# Interface mutations in a minibinder against type II secretion system protein H

The target was type II secretion system protein H from Planctomycetota.

Target sequence: MILGIAAAMAVPMFSGAADMQVRSAANRIAADIDYAKGLAITHQQSYSLVFSGDSYTIQKADGTSVPNPLTGAISFVVNFSTDSRLSQVSIDSADFDPDSSDTITFDYLGSPYSGETTAPGNSLNSGQITLEAGSFSLTVDVEPVTGYVTIEDTP

Starting binder sequence: MKKDLIELRDLLKEIKKDEKNLTREERIKKYQEVREAYRKLIEKHPNPDLIQLRIRIQESYSNGGRIDSAIDYINYLIEEAQ

Co-folded model of the target and the binder:
Amino acid sequence: MILGIAAAMAVPMFSGAADMQVRSAANRIAADIDYAKGLAITHQQSYSLVFSGDSYTIQKADGTSVPNPLTGAISFVVNFSTDSRLSQVSIDSADFDPDSSDTITFDYLGSPYSGETTAPGNSLNSGQITLEAGSFSLTVDVEPVTGYVTIEDTP
Amino acid sequence: MKKDLIELRDLLKEIKKDEKNLTREERIKKYQEVREAYRKLIEKHPNPDLIQLRIRIQESYSNGGRIDSAIDYINYLIEEAQ
């Protein structure tokens, strides 16, 4: 009788581990996008997030390193494959239009652009980062014009 | 400053007028034009009062019913410039 109750409580934890990791990763990406946008506004400069593999970096738009305020590291790098709390998470795609870039940039007004540029022709038309962990998937959306970040179940 | 504010207001009025007929893609492009006009305005006239205008423009993109709030604020700024 008691074992059945404990087993029922434990099952959601085991089957949800990948789900919890993908949600945590999505929330981290959303927070880091907001941080880069905030850096751009407060420092009156352009800042970029560059996605590569299961990793991304926050940098100035000219490529200059941005420190990680939590770790003190000279470079703000997030790598899911080396983080034991998020090691099941992969970045299936990071796709910013126009030109299907792996990079999003925020200018000093917080406006989003595709690529390492703030040229008007690169104003963001669509921005999506798709994450997977096990059978679970979430998409982080970046709204054109505003740079507002939302998280949705991957269609 | 007044001329630039009127230009920005006219862009927002155009969006309001066409609201029913704009696709999502067309709406995005129109607001990118608004953002560029705002960028030129703030570069010519670095004025803290324009921060509230930026906020209202962003809110109107997210919620079309708020576009009048942005237009009203521009009208206020135009009157202050006189």
């Amino acid at each position: 009788m008691i074992l059945g109750i404990a087993a029922a409580m434990a099952v959601p934890m085991f089957s949800g581990a990948a789900d919890m990791q993908v949600r945590s990763a999505a929330n981290r990406i959303a927070a880091d996008i907001d941080y880069a946008k905030g850096l751009a506004i407060t420092h009156q400069q352009s800042y970029s997030l560059v996605f590569s593999g299961d990793s991304y970096t926050i940098q100035k738009a000219d490529g200059t390193s941005v420190p990680n305020p939590l770790t003190g590291a000279i470079s703000f790098v997030v790598n899911f494959s080396t983080d034991s709390r998020l090691s099941q998470v992969s970045i299936d795609s990071a796709d910013f239009d126009p030109d299907s870039s792996d990079t999003i940039t925020f200018d000093y007004l917080g406006s989003p652009y595709s690529g390492e540029t703030t040229a008007p022709g690169n104003s963001l038309n669509s921005g999506q980062i798709t994450l997977e962990a096990g059978s679970f998937s979430l998409t982080v959306d970046v709204e054109p014009v505003t740079g507002y970040v939302t998280i949705e179940d991957t269609p | 400053m007044k001329k630039d504010l009127i230009e920005l207001r006219d862009l927002l009025k155009e969006i309001k007028k066409d609201e029913k007929n704009l696709t999502r893609e067309e709406r995005i492009k129109k607001y990118q034009e608004v953002r560029e006009a705002y960028r030129k305005l703030i570069e010519k006239h670095p004025n803290p009062d324009l921060i509230q205008l930026r906020i209202r423009i962003q809110e109107s993109y997210s919620n079309g019913g708020r576009i009048d709030s942005a237009i009203d604020y521009i009208n206020y700024l135009i009157e202050e410039a006189q």

All structures were computed rather than measured, so every effect on binding is a prediction.

## The target-facing side of helix 2

With glycine in place of the binder's Arg24, predicted binding became far looser. Arg24 had formed a salt bridge with target Glu143, and the mutant could not be placed reliably on the target. Loss of the charge and glycine's tendency to destabilize helices may both have contributed.

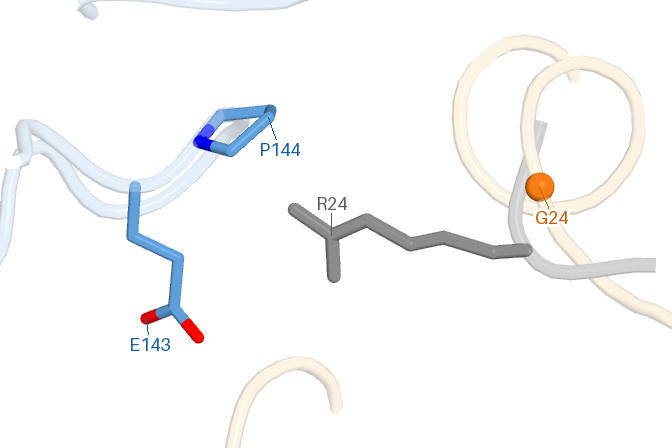
Glycine (orange) in place of Arg24 (gray), with target Glu143 and Pro144 (blue). Throughout, dashed lines are the polar contacts of just the one model drawn; the description keeps to bonds found in a majority of the models.

For predicted binding, valine in place of Arg35 was highly beneficial, and it was carried forward. Arg35 had hydrogen-bonded to target Ser111 and the backbone of Val145, whereas valine only grazed them. The lost bonds did not explain the gain, though a smaller, uncharged residue may have been easier to accommodate.

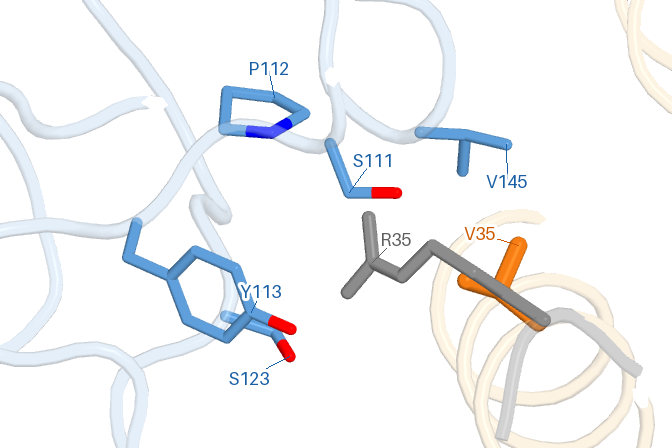
Valine in place of Arg35, with target Ser111, Pro112, Tyr113, Ser123 and Val145.

Against the best design so far, isoleucine in place of Tyr38 was predicted to give a poorer binder and was dropped. Tyrosine had rested against target Leu109, while isoleucine made no lasting contact, probably because it lacked the ring's reach.

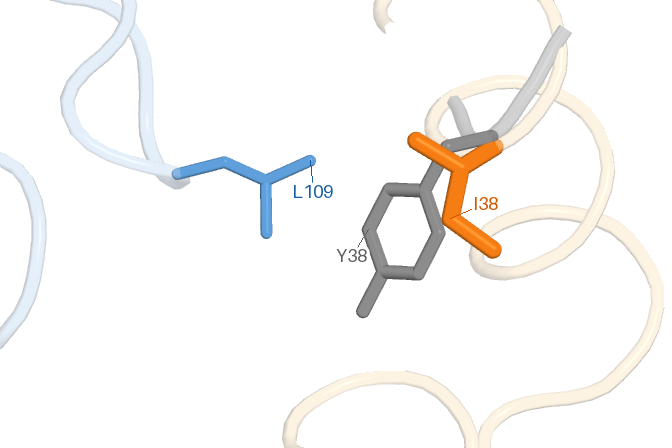
Isoleucine in place of Tyr38, with target Leu109.

## Helix 3 opposite target Lys37 and Ile41

Introducing aspartate in place of Gln58 tightened predicted binding, and the mutation was kept. Aspartate preserved glutamine's packing against target Thr146 and added packing and a salt bridge with Lys37, a plausible source of the gain. Helix 2 contacts also rearranged: binder Tyr31 moved from target Val145 to Thr146, and binder Gln32 left target Ser123 and Leu124 for Val145.

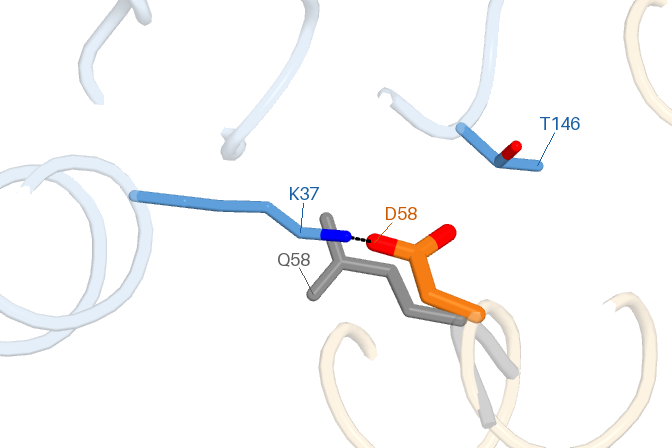
Aspartate in place of Gln58, with target Lys37 and Thr146 and the earlier binder overlaid on the new pose.

For modelled binding, leucine in place of Ile55 was essentially neutral and was not adopted. Both side chains lay against target Ile41, consistent with their similar size and hydrophobicity.

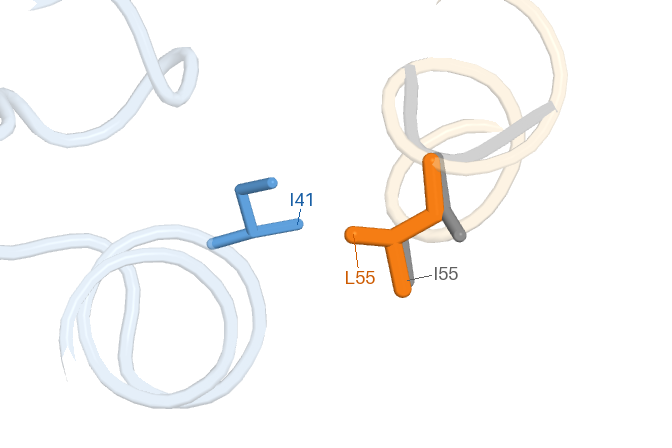
Leucine in place of Ile55, with target Ile41.

Relative to the best design so far, asparagine in place of Asp58 was predicted to make a much poorer binder, so aspartate stayed. The amide lost the salt bridge and only brushed target Lys37, Ile41 and Thr146. Because the two side chains are nearly the same size, this suggested that the negative charge mattered in this pose.

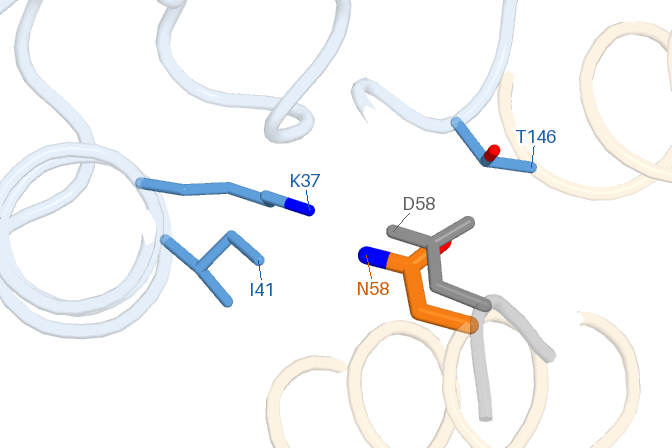
Asparagine in place of Asp58, with target Lys37, Ile41 and Thr146.

## Helix 2 along the target's loops

When leucine was introduced in place of Gln32, computed binding was tighter, and the mutation was retained. Glutamine had contacted target Val145, whereas leucine settled against Ser123 and the pose shifted. Binder Arg24 gave up its salt bridge with target Glu143 and, along with binder Glu25, hydrogen-bonded to target Asn125. The gain may have come from the nonpolar side chain, the new bonds or both.

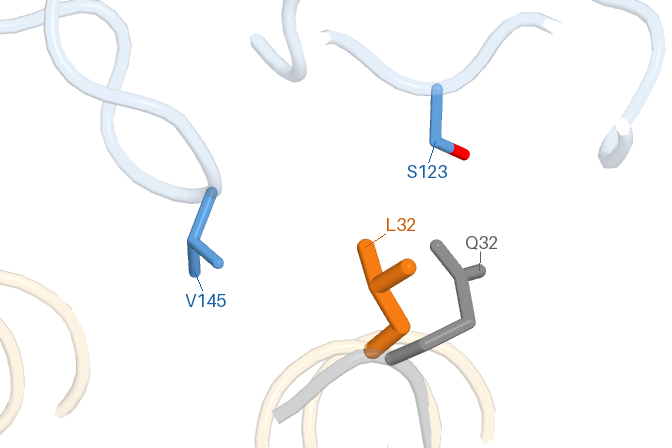
Leucine in place of Gln32, with target Ser123 and Val145 and the earlier binder overlaid on the new pose.

For binding to the target, lysine in place of Arg39 was predicted to be neutral, and arginine remained. Lysine, also long and positively charged, lay against the same target residues, Tyr108 and Leu109.

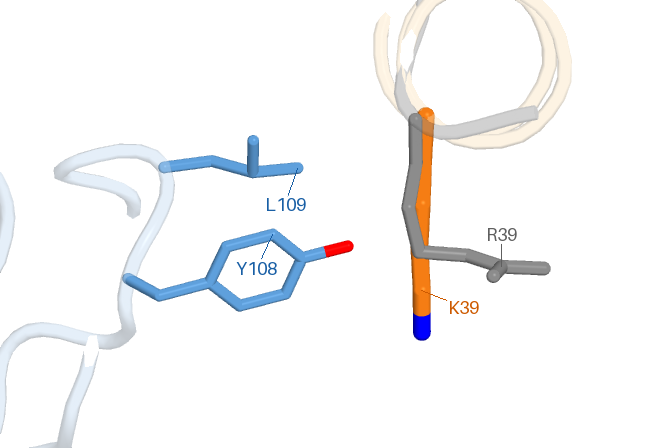
Lysine in place of Arg39, with target Tyr108 and Leu109.

Compared with the best design so far, aspartate in place of Arg39 gave a far poorer predicted binder and was rejected. Arginine had covered target Tyr108 and Leu109, but no dependable pose emerged with aspartate. Given that lysine was tolerated, the position appeared to need length, positive charge or both.

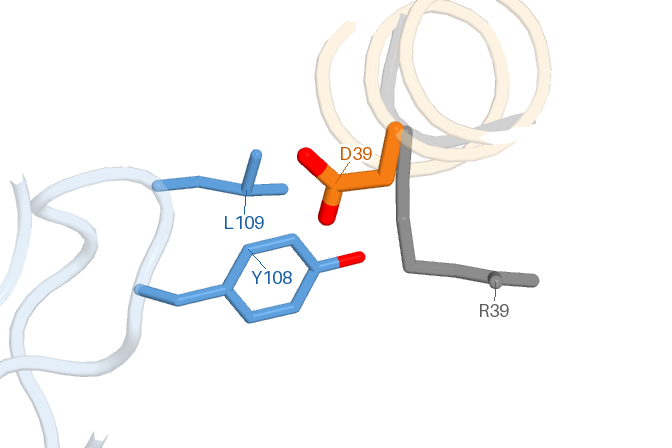
Aspartate in place of Arg39, overlaid on the earlier design's pose, with target Tyr108 and Leu109.

With aspartate in place of Glu43, predicted binding held steady, and glutamate was retained. Both carboxylates hydrogen-bonded to target Tyr108, so this contact seemed to tolerate a shorter side chain.

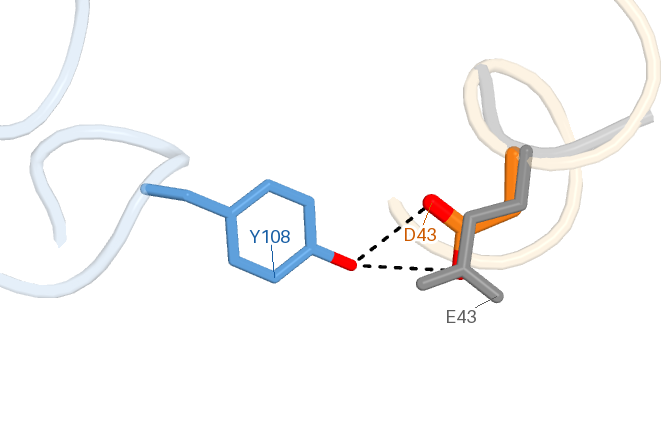
Aspartate in place of Glu43, with target Tyr108.

## Positions across the three helices

For predicted binding, phenylalanine in place of Tyr61 in helix 3 was detrimental and was not kept. Tyrosine had lain across target Glu143, Pro144, Val145 and Thr146, whereas phenylalanine only skimmed Thr146. The pose shifted, and binder Arg24 and Glu25 lost their bonds to target Asn125. The hydroxyl may have helped seat the ring, although it made no hydrogen bond to the target in the best design so far.

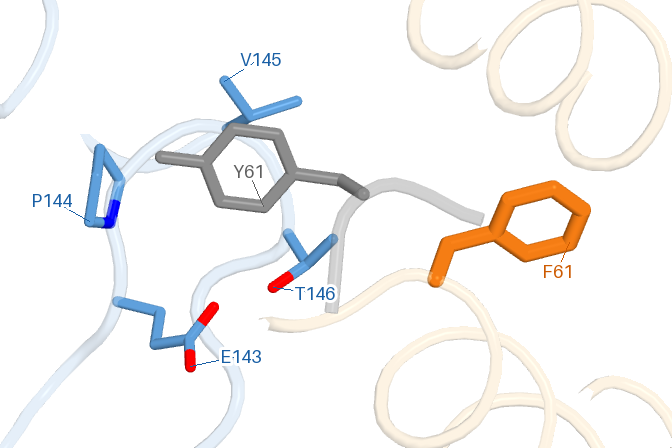
Phenylalanine in place of Tyr61, with target Glu143, Pro144, Val145 and Thr146.

Against the best design so far, tyrosine in place of Glu25 in helix 2 was predicted to leave a much poorer binder and was discarded. Glutamate's hydrogen bond to target Asn125 vanished, and the ring found no stable partner. Binder Asp58 recovered a salt bridge with target Lys37 but lost contact with Tyr148, and binder Tyr61 left target Pro144, suggesting a disturbance that reached helix 3.

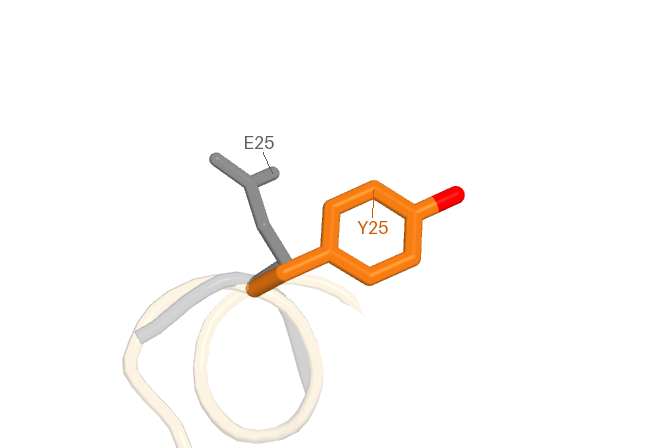
Tyrosine in place of Glu25, with the earlier binder overlaid on the new pose and no target residue near enough to draw.

Introducing glutamate in place of Ile6 left modelled binding about level, and the mutation was not adopted. This helix 1 position made no persistent target contact with either side chain, which probably explained its tolerance.

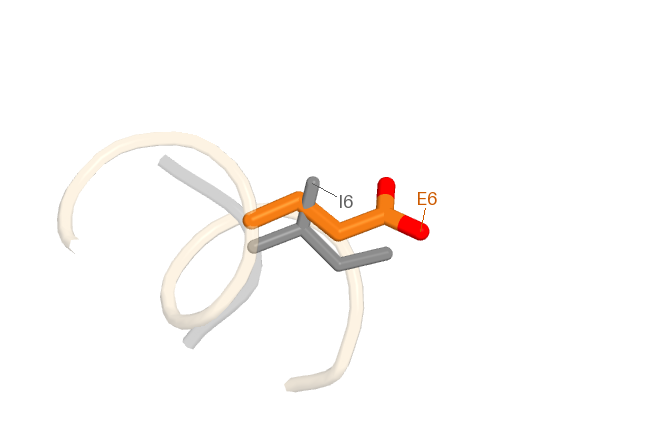
Glutamate in place of Ile6, with no target residue near enough to draw.

## The target-facing side of helix 3

For computed binding, alanine in place of Tyr61 was strongly detrimental, and tyrosine stayed. Alanine kept the contact with target Thr146 but none with Glu143, Pro144 or Val145. Binder Arg24 returned to target Glu143, and the bonds to target Asn125 were lost again. Together with the milder loss for phenylalanine, this suggested that both ring and hydroxyl contributed.

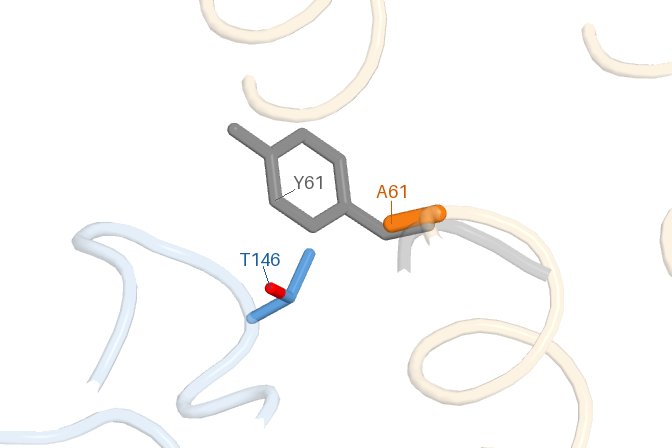
Alanine in place of Tyr61, with target Thr146 and the earlier binder overlaid on the new pose.

Relative to the best design so far, valine in place of Ser62 was predicted to yield a poorer binder and was set aside. Valine still touched target Tyr148 but, lacking a hydroxyl, could not reproduce serine's hydrogen bond to Glu143. Neighbouring binder Tyr61 also lost contact with that glutamate, so a small polar residue seemed to fit better here.

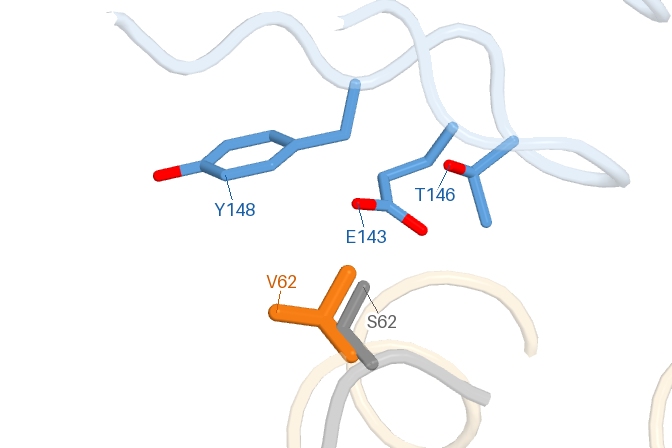
Valine in place of Ser62, with target Glu143, Thr146 and Tyr148.

When leucine was introduced in place of Ile55 again, now in the design carrying Leu32, predicted binding stayed steady and isoleucine remained. In this pose either residue made only glancing contact with target Tyr148, apparently too little for branching to matter.

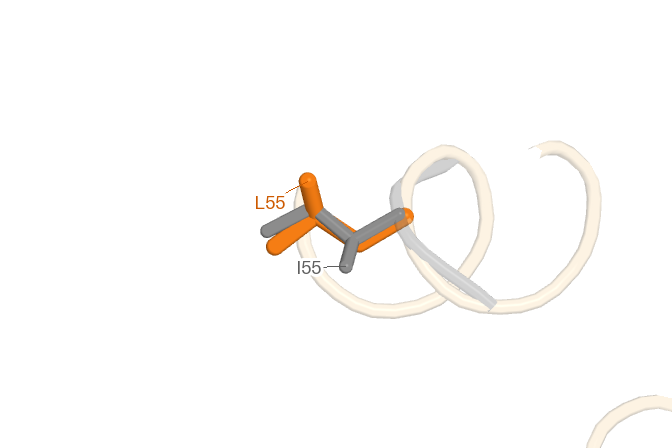
Leucine in place of Ile55, with no target residue near enough to draw.

For predicted binding, tyrosine in place of Arg54 was highly detrimental and was rejected. Arginine had hydrogen-bonded to target Ser111 and to the backbones of Leu109 and Val145, linking two loops. Tyrosine kept a bond to Ser111 and leaned on Leu109 but lost the backbone bonds, presumably because a hydroxyl cannot match the several donors of a guanidinium group.

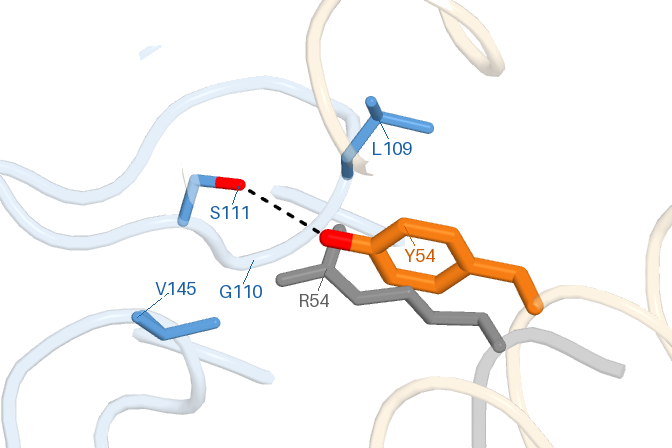
Tyrosine in place of Arg54, with target Leu109, Gly110, Ser111 and Val145.

Against the best design so far, isoleucine in place of Arg54 was predicted to make a far poorer binder and was dropped. The short, nonpolar side chain formed none of arginine's hydrogen bonds and held no regular contact with the target. A new salt bridge between binder Arg39 and target Asp107 evidently did not compensate.

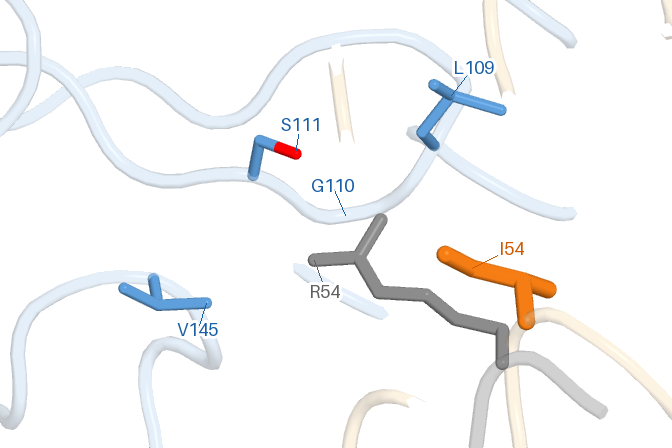
Isoleucine in place of Arg54, with target Leu109, Gly110, Ser111 and Val145.

With methionine in place of Arg54, modelled binding was much looser, and arginine was kept. Although long and flexible, methionine also lost the hydrogen bonds and failed to engage the target, while binder Asp58 and Ser62 parted from target Tyr148. The three replacements together implied that arginine's hydrogen bonding mattered more than bulk or length alone.

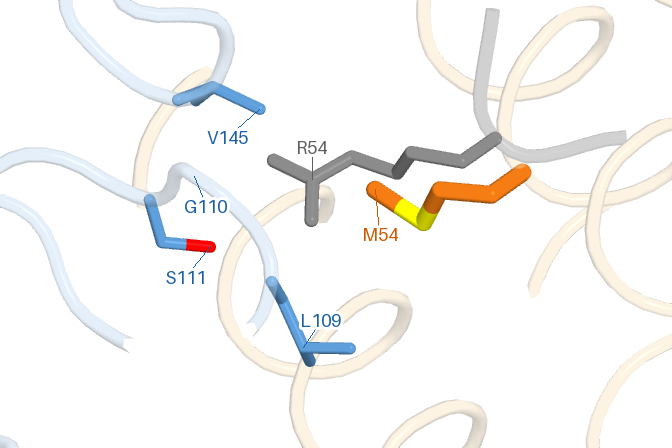
Methionine in place of Arg54, with target Leu109, Gly110, Ser111 and Val145.

## The complete interface

The best design overall carried valine in place of Arg35, aspartate in place of Gln58 and leucine in place of Gln32. It was predicted to bind far better than the starting design, and its interface was modelled with confidence.

Final binder sequence: MKKDLIELRDLLKEIKKDEKNLTREERIKKYLEVVEAYRKLIEKHPNPDLIQLRIRIDESYSNGGRIDSAIDYINYLIEEAQ

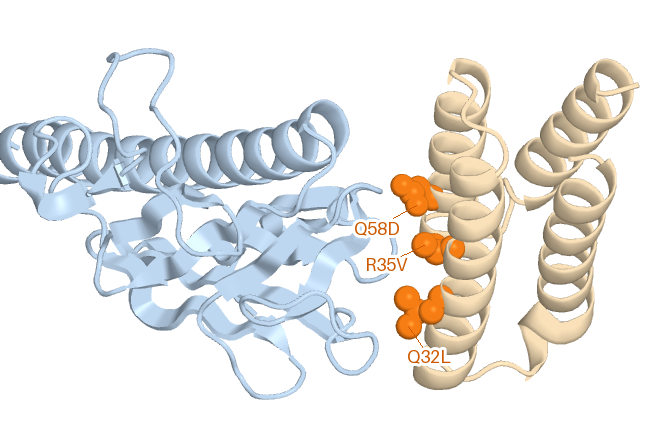
The final complex, with the target pale blue, the binder pale orange and the mutated side chains Leu32, Val35 and Asp58 as orange spheres.

On binder helix 3, the predictions favored arginine at 54 to bond with target Ser111 and the Leu109 and Val145 backbones, tyrosine at 61 to cover target Glu143 through Thr146, and serine at 62 to bond with Glu143. Aspartate was preferred over either amide at 58, although in the final pose it lay against target Thr146 and Tyr148 without the earlier salt bridge to Lys37.

On helix 2, they favored arginine at 24 and glutamate at 25 facing target Asn125, leucine at 32 against target Ser123, and compact valine at 35. The target's Tyr108 and Leu109 were best met by tyrosine at 38, a long basic residue at 39 and either acidic residue at 43. Binder Ile28 and Tyr31 contacted target Pro144 and Val145, respectively, but were never varied.

The predictions argued against glycine at 24, aspartate at 39, trimming the tyrosines at 38 and 61, and exchanging the hydrogen-bonding side chains at 25, 54 and 62 for aromatic or nonpolar ones.